Designing a nanobody against shikimate kinase from Neisseriaceae

Target sequence: MEHAERASSLLKLISHPHRLMILCLLAQSERNVTEIVNIIGINQTAVSNHLAKLRAKGVVDYTRYHRILQYRITSPEIFNLLEAMCQVYCATDREAKQ

Starting nanobody, numbered sequentially like the target: QVQLVESGGGLVQPGGSLRLSCAASGSHFFIVPSGWYRQAPGEQRESVASMSLRGSTKYADSVKGRFTISRDNAKNTVALQMNSLKPEDTAVYYCHAKIFEGPELGAYWGQGTQVTVSS

Predicted complex (target, then binder):
């Protein structure tokens, strides 16, 4: 079934922790690579490679402003998957200090 | 280590306004999704306002039209603008948010900030 194959492909993309973090960040607002690096704390090459994988599958795209690429989510299905995951999957509640 | 820190509580007269703010400590962390809760003495904690990952909002009936939840993604903060405050809004207000700490997503509560509406 076409929908099952698409869903499986999207789930494979978000199974990587850093791609999940990038997608959650982009779900909140558009961002360039530098902003994502500063927030997530992994190196720029790793962020760029993850974004390239997401773009190749039609999940994200960018608008070019001179030398800056401003990324956004372009897949409505990804928004729904991220919302559902945030509702059902969650690490155990933690106290404010650890 | 991650902490949620609330601010902006205090004493205000009926009809007044307060703006509560909630920030995650440290760098490289961000808040998704989030909400505000309150608990008055002798009562159960209740949801006041919430915001989904995509920014969709939901409010308790008792605060609709008076309170507004917002998010500042650049500062990684969540705020609650409280207008037209009433004595029944008196409570300790708690921030609740899901936060990425590295690759792990956890849910956190703040310690609370007191809001008192009295003449």
């Amino acid at each position: 079934m076409e929908h099952a194959e698409r869903a499986s492909s999207l789930l494979k993309l978000i199974s990587h922790p850093h791609r999940l973090m990038i997608l959650c960040l982009l779900a909140q607002s558009e961002r360039n690579v530098t902003e994502i690096v500063n927030i997530i704390g992994i190196n720029q090459t790793a962020v760029s490679n993850h974004l390239a994988k997401l773009r190749a599958k039609g999940v994200v795209d960018y608008t070019r402003y001179h030398r800056i690429l401003q990324y956004r989510i372009t897949s409505p299905e990804i928004f729904n998957l991220l919302e559902a995951m945030c509702q059902v999957y969650c690490a155990t509640d933690r106290e404010a200090k650890q | 280590q991650v902490q949620l820190v609330e601010s902006g509580g205090g004493l205000v007269q009926p009809g007044g306004s307060l703006r509560l703010s909630c920030a995650a400590s440290g760098s490289h962390f961000f808040i998704v999704p989030s909400g505000w809760y309150r608990q008055a003495p002798g009562e159960q904690r209740e949801s006041v306002a919430s915001m989904s990952l995509r920014g969709s909002t939901k409010y308790a009936d008792s605060v609709k039209g008076r309170f507004t939840i917002s998010r500042d993604n650049a500062k990684n903060t969540v705020a609650l603008q409280m207008n037209s405050l009433k004595p029944e809004d008196t409570a300790v207000y708690y921030c609740h948010a899901k936060i990425f700490e590295g690759p792990e997503l956890g849910a956190y509560w703040g310690q609370g900030t007191q809001v008192t509406v009295s003449s």

All structures and binding effects here were predicted by computation, not measured.

Variant 1 made two swaps in the starting binder: F to L at position 29 and K to A at position 98. F29 had grazed target I39, while K98 had rested against target C90. Put simply, the pair was predicted to make the binder stick more tightly, and this variant became the parent. L29 still grazed I39, and A98 only brushed C90. The contacts did not explain the gain, and neither swap could be credited alone.

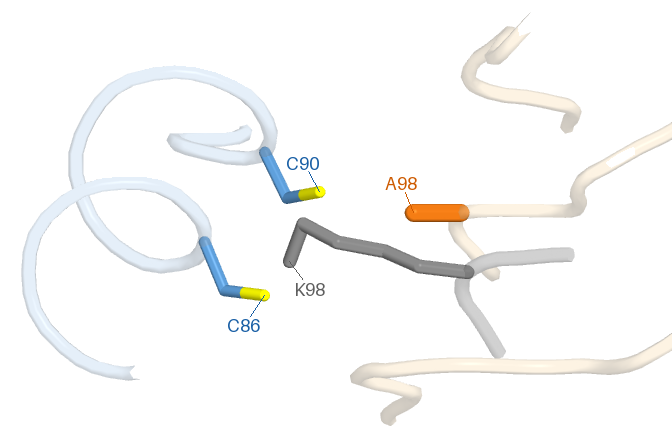
K to A at position 98 near target C86 and C90, with the old side chain gray, the new one orange and target residues blue. Here and below, any dashes link polar atoms that lie close in one sampled model; the text follows the consensus of the predictions, so the two can differ.

Variant 2 combined I to T at position 31 with G to V at position 102. The backbone of I31 had hydrogen-bonded to target Q28, and G102 had brushed target M21. Engineered into the parent, these swaps greatly loosened predicted binding and were dropped. No reliable bound arrangement emerged, so the cause remained unclear.

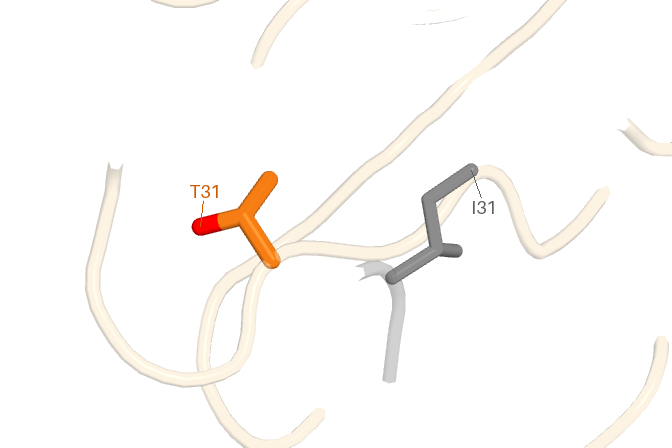
I to T at position 31, overlaid on the parent's pose, with no target residue close enough to draw.

Variant 3 swapped P to G at position 103, in CDR3, where the proline had lightly touched target P17, H18 and M21. For predicted binding, this was inconsequential, and the parent stayed. G103 still skimmed P17 and M21, and binder V32 gained contact with target C86. The rigid proline ring seemed dispensable.

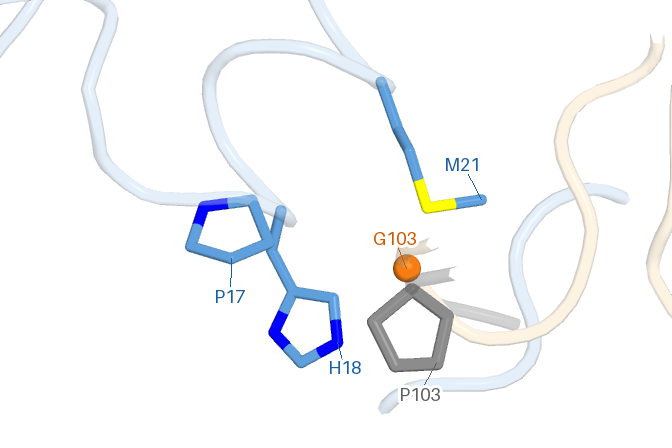
P to G at position 103, with target P17, H18 and M21.

Variant 4 paired F to L at position 100 with L to I at position 105. F100 had nestled against target L20, M21 and C24; L105 had leaned on target Y89 and made a backbone hydrogen bond to it. Carrying both swaps, the binder was expected to attach less firmly, so neither was kept. The binder shifted, L100 met M21 and L25, and I105 lost the hydrogen bond. Binder F30 also left target M21 and I39. New polar bonds to target R94 apparently could not offset the disturbed packing.

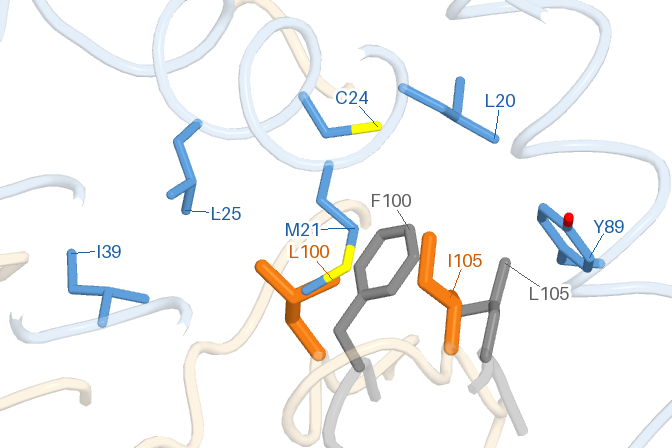
F to L at position 100 and L to I at position 105, with target L20, M21, C24, L25, I39 and Y89.

Variant 5 swapped E to A at position 101, a CDR3 residue without lasting target contact. The model had this binder sticking about as before, and the parent was retained. A101 made no lasting contact either, suggesting that the charge contributed little.

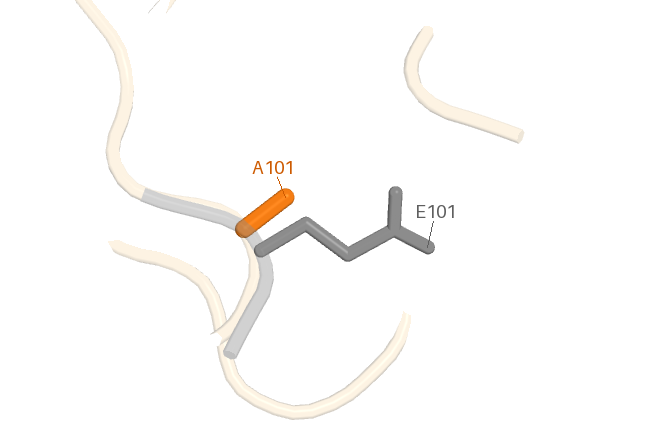
E to A at position 101, with no target residue within drawing range.

Variant 6 joined G to L at position 102 with L to P at position 105. The glycine had skimmed target M21, and the leucine had packed and hydrogen-bonded against target Y89. In the parent, these swaps sharply loosened modelled binding and were discarded. The binder moved, L102 found no stable partner, and P105 merely grazed Y89. Proline lacks a backbone NH and restricts loop shape, which may have contributed.

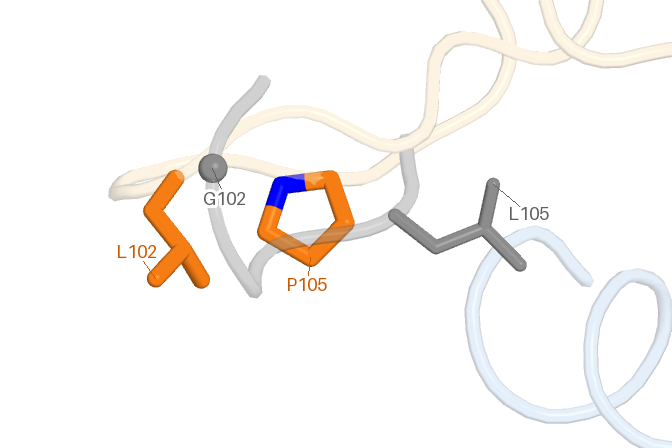
L to P at position 105 and G to L at position 102, with the parent overlaid on the new pose and no target residue near enough to draw.

Variant 7 swapped R to Y at position 54, in CDR2. R54 had lain against target F79 and E83, with its backbone hydrogen-bonded to E83. For predicted binding, the swap was harmful, and arginine stayed. Y54 met target A27 and F79 but lost E83. A flexible, positive side chain probably suited that acidic neighbor better.

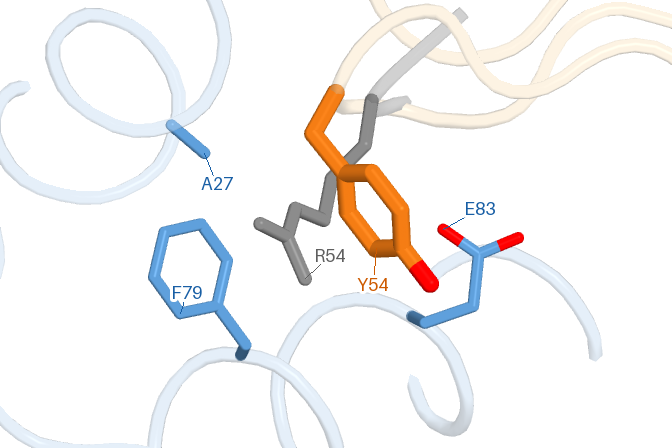
R to Y at position 54, with target A27, F79 and E83.

Variant 8 swapped only L to T at position 105, the binder residue leaning on target Y89. With threonine, the binder was predicted to attach less firmly, so the parent stood. T105 still packed on Y89 but lost the backbone hydrogen bond, as isoleucine and proline had. Binder L53 and F100 also lost target C24 and M21, respectively. All three replacements constrain the backbone more than leucine, perhaps altering the loop's fit.

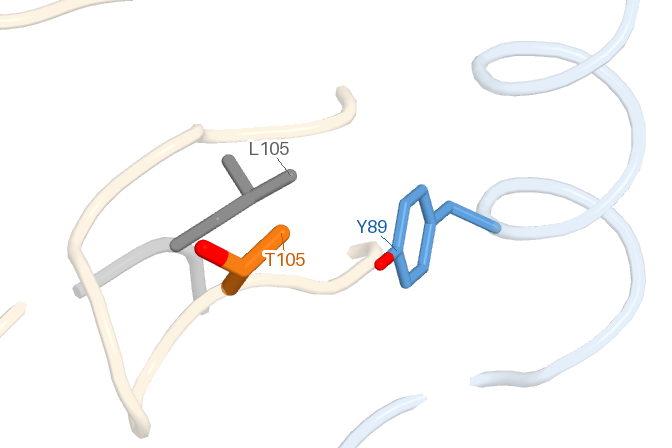
L to T at position 105, with target Y89.

Variant 9 combined F to M at position 30 with G to D at position 102. F30, in CDR1, had covered target M21, C24, L25 and I39, while G102 had brushed M21. In short, the pair made the modelled binder stick less tightly and was set aside. M30 no longer reached I39, although D102 gained a hydrogen bond to target H18. Either thinner hydrophobic packing or the loss of glycine's flexibility could have been responsible.

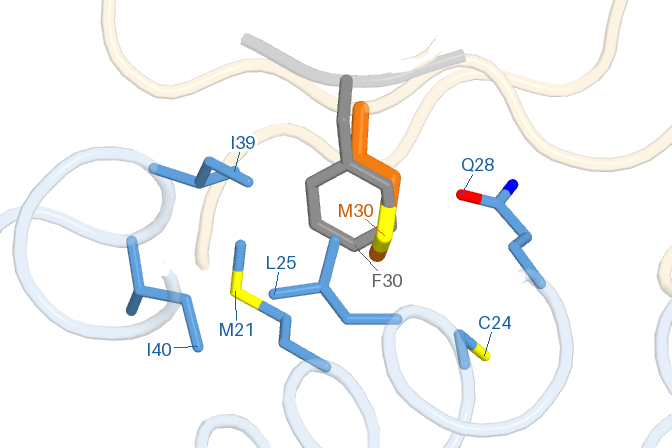
F to M at position 30, with target M21, C24, L25, Q28, I39 and I40.

Variant 10 paired L to V at position 29 with L to H at position 53. L29 had grazed target I39; L53 had sat among target C24, A27, Q28, L82 and C86. Introduced into the parent, the swaps greatly loosened predicted binding and were not kept. V29 still grazed I39, but H53 lost C24 and Q28, and binder R54 lost its packing on target E83. Polar histidine in a largely nonpolar site was the likelier cause, though it was not tested alone.

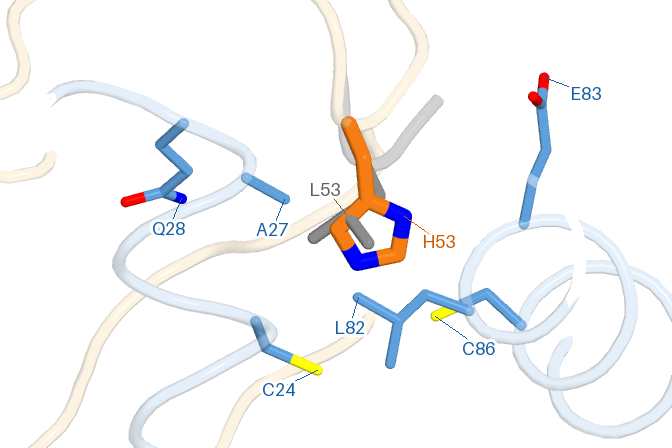
L to H at position 53, with target C24, A27, Q28, L82, E83 and C86.

Variant 11 swapped F to R at position 30, whose ring had covered target M21, C24, L25 and I39. For computed binding, this was very harmful, and phenylalanine remained. No dependable pose was found. Placing a charge against that hydrophobic patch was probably costly.

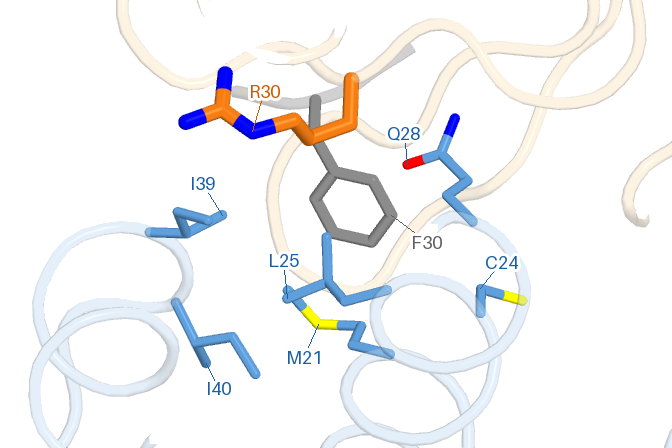
F to R at position 30, with target M21, C24, L25, Q28, I39 and I40.

Variant 12 swapped G to S at position 106, which had just touched target Y89. Carrying serine, the binder was expected to attach about as firmly, and the parent was unchanged. S106 made no persistent contact, so the original touch probably mattered little.

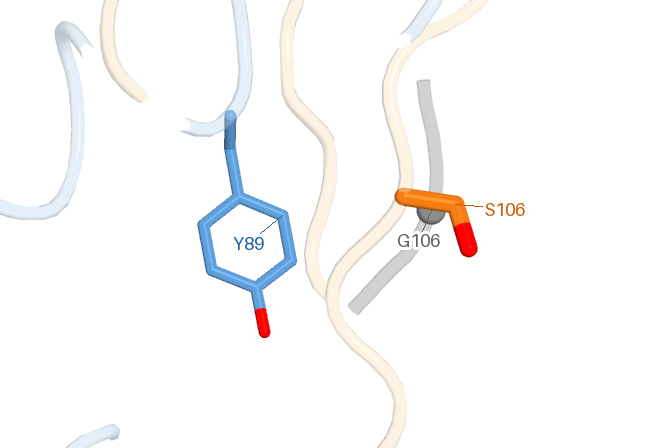
G to S at position 106, with target Y89.

Variant 13 swapped P to A at position 33, in CDR1, where proline had pressed against target C86 and C90. Put simply, alanine was predicted to make the binder stick more tightly, and this variant became the new parent. A33 kept C90, while binder V32 took up C86. Removing the ring may have let the loop settle, although the same V32 contact had brought no gain in variant 3.

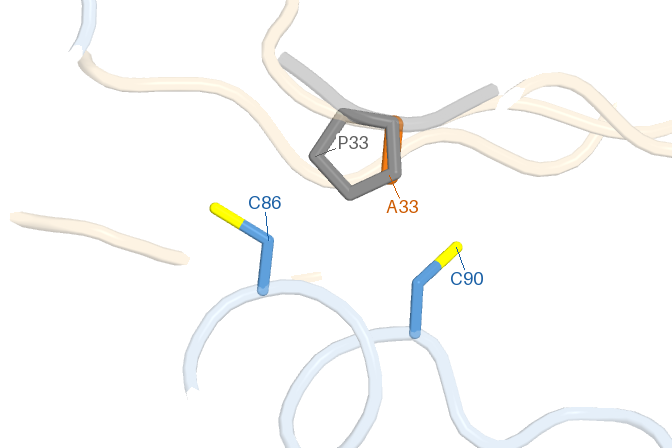
P to A at position 33, with target C86 and C90.

Variant 14 joined H to W at position 28 with F to M at position 100. H28 had hydrogen-bonded to the backbone of target N38 and lain against I40 and G41; F100 had covered target L20, M21 and C24. Built into the new parent, the pair loosened predicted binding and was dropped. W28 packed in the same area without the hydrogen bond, and M100 kept the phenylalanine's partners. Tryptophan's bulk or the lost aromatic ring at position 100 might have explained the decline.

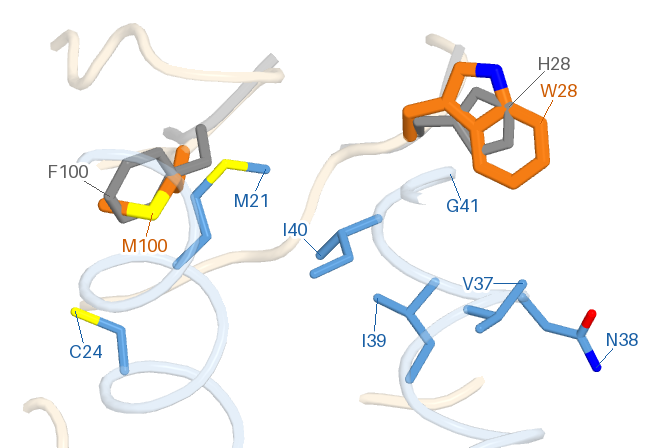
H to W at position 28 and F to M at position 100, with target M21, C24, V37, N38, I39, I40 and G41.

Variant 15 combined V to T at position 32 with S to Y at position 52. V32 had rested on target C24 and C86, and S52 had hydrogen-bonded to target E83. For modelled binding, the combination was harmful, so the parent stayed. T32 kept only C86. Y52 traded E83 for target Q87 and C90, while binder A33 lost C90. Added polarity at 32 or crowding at 52 could each have hurt.

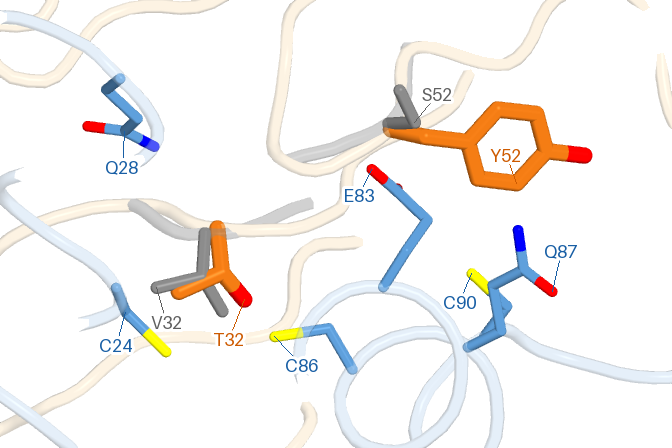
V to T at position 32 and S to Y at position 52, with target C24, Q28, E83, C86, Q87 and C90.

Variant 16 paired L to G at position 53 with A to F at position 107. L53 had filled the site between target C24, A27, Q28, L82 and C86, its backbone bonded to E83; A107 had brushed target Y89. With these swaps, the binder was predicted to attach far less firmly, and both were discarded. No trustworthy pose emerged. Emptying the leucine's site was a plausible cause, though the added phenylalanine might also have interfered.

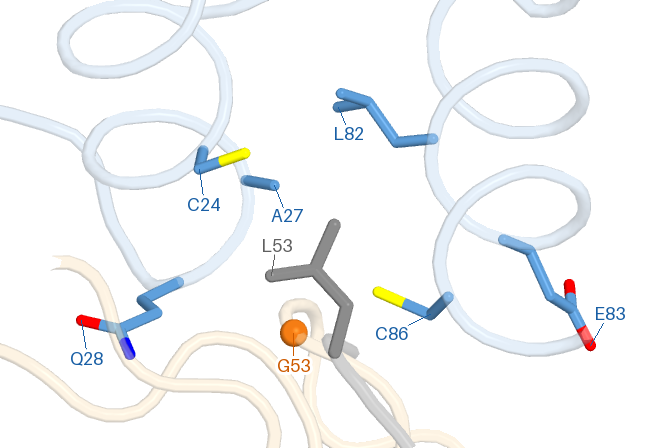
L to G at position 53, with target C24, A27, Q28, L82, E83 and C86.

Variant 17 swapped H to N at position 28, which had bonded to the backbone of target N38 and packed against I40 and G41. Simply put, the modelled binder stuck about as before, and the parent was kept. N28 only skimmed target N38 through G41. The hydrogen bond thus seemed dispensable, making its loss an unlikely explanation for variant 14.

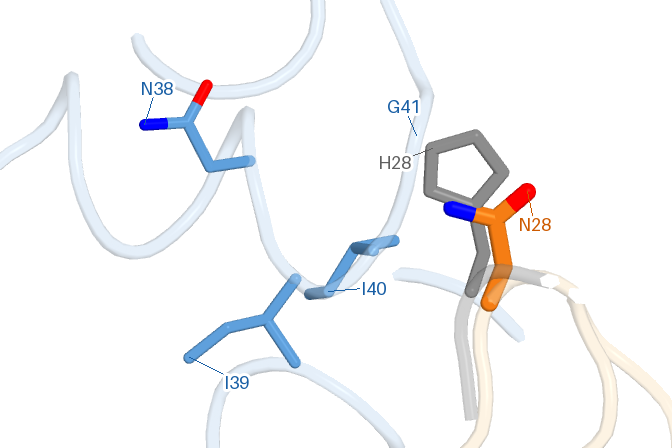
H to N at position 28, with target N38, I39, I40 and G41.

The best design overall was variant 13, carrying F to L at position 29, P to A at position 33 and K to A at position 98. Its predicted binding was far better than the starting nanobody's, with moderate confidence in the modelled interface.

Final sequence: QVQLVESGGGLVQPGGSLRLSCAASGSHLFIVASGWYRQAPGEQRESVASMSLRGSTKYADSVKGRFTISRDNAKNTVALQMNSLKPEDTAVYYCHAAIFEGPELGAYWGQGTQVTVSS

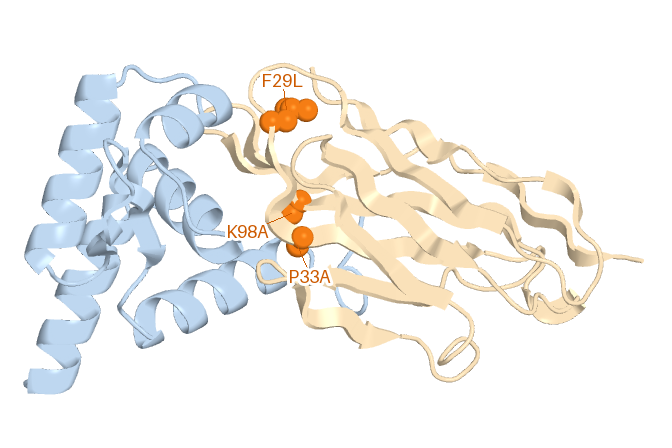
The whole final complex, with the target pale blue, the binder pale orange and side chains that differ from the start as orange spheres.

For this target, the predictions favored hydrophobic side chains against its helices: binder F30 on target M21, C24, L25 and I39, binder L53 between target C24, A27, L82 and C86, and binder L105 on target Y89. Binder F100 and V32 extended that packing, although they, like L53, were only replaced in paired swaps. Beside target E83, the predictions favored arginine at binder position 54 and, less certainly, a small hydrogen-bonding serine at 52. Near target C90, they favored alanine at binder position 33 and possibly 98.

Binder positions 28, 101, 103 and 106 each tolerated a small replacement. The predictions argued against a charge at 30, tyrosine at 54 and backbone-constraining residues at 105. More tentatively, they disfavored polar or missing side chains at 53 and any replacement of glycine at 102.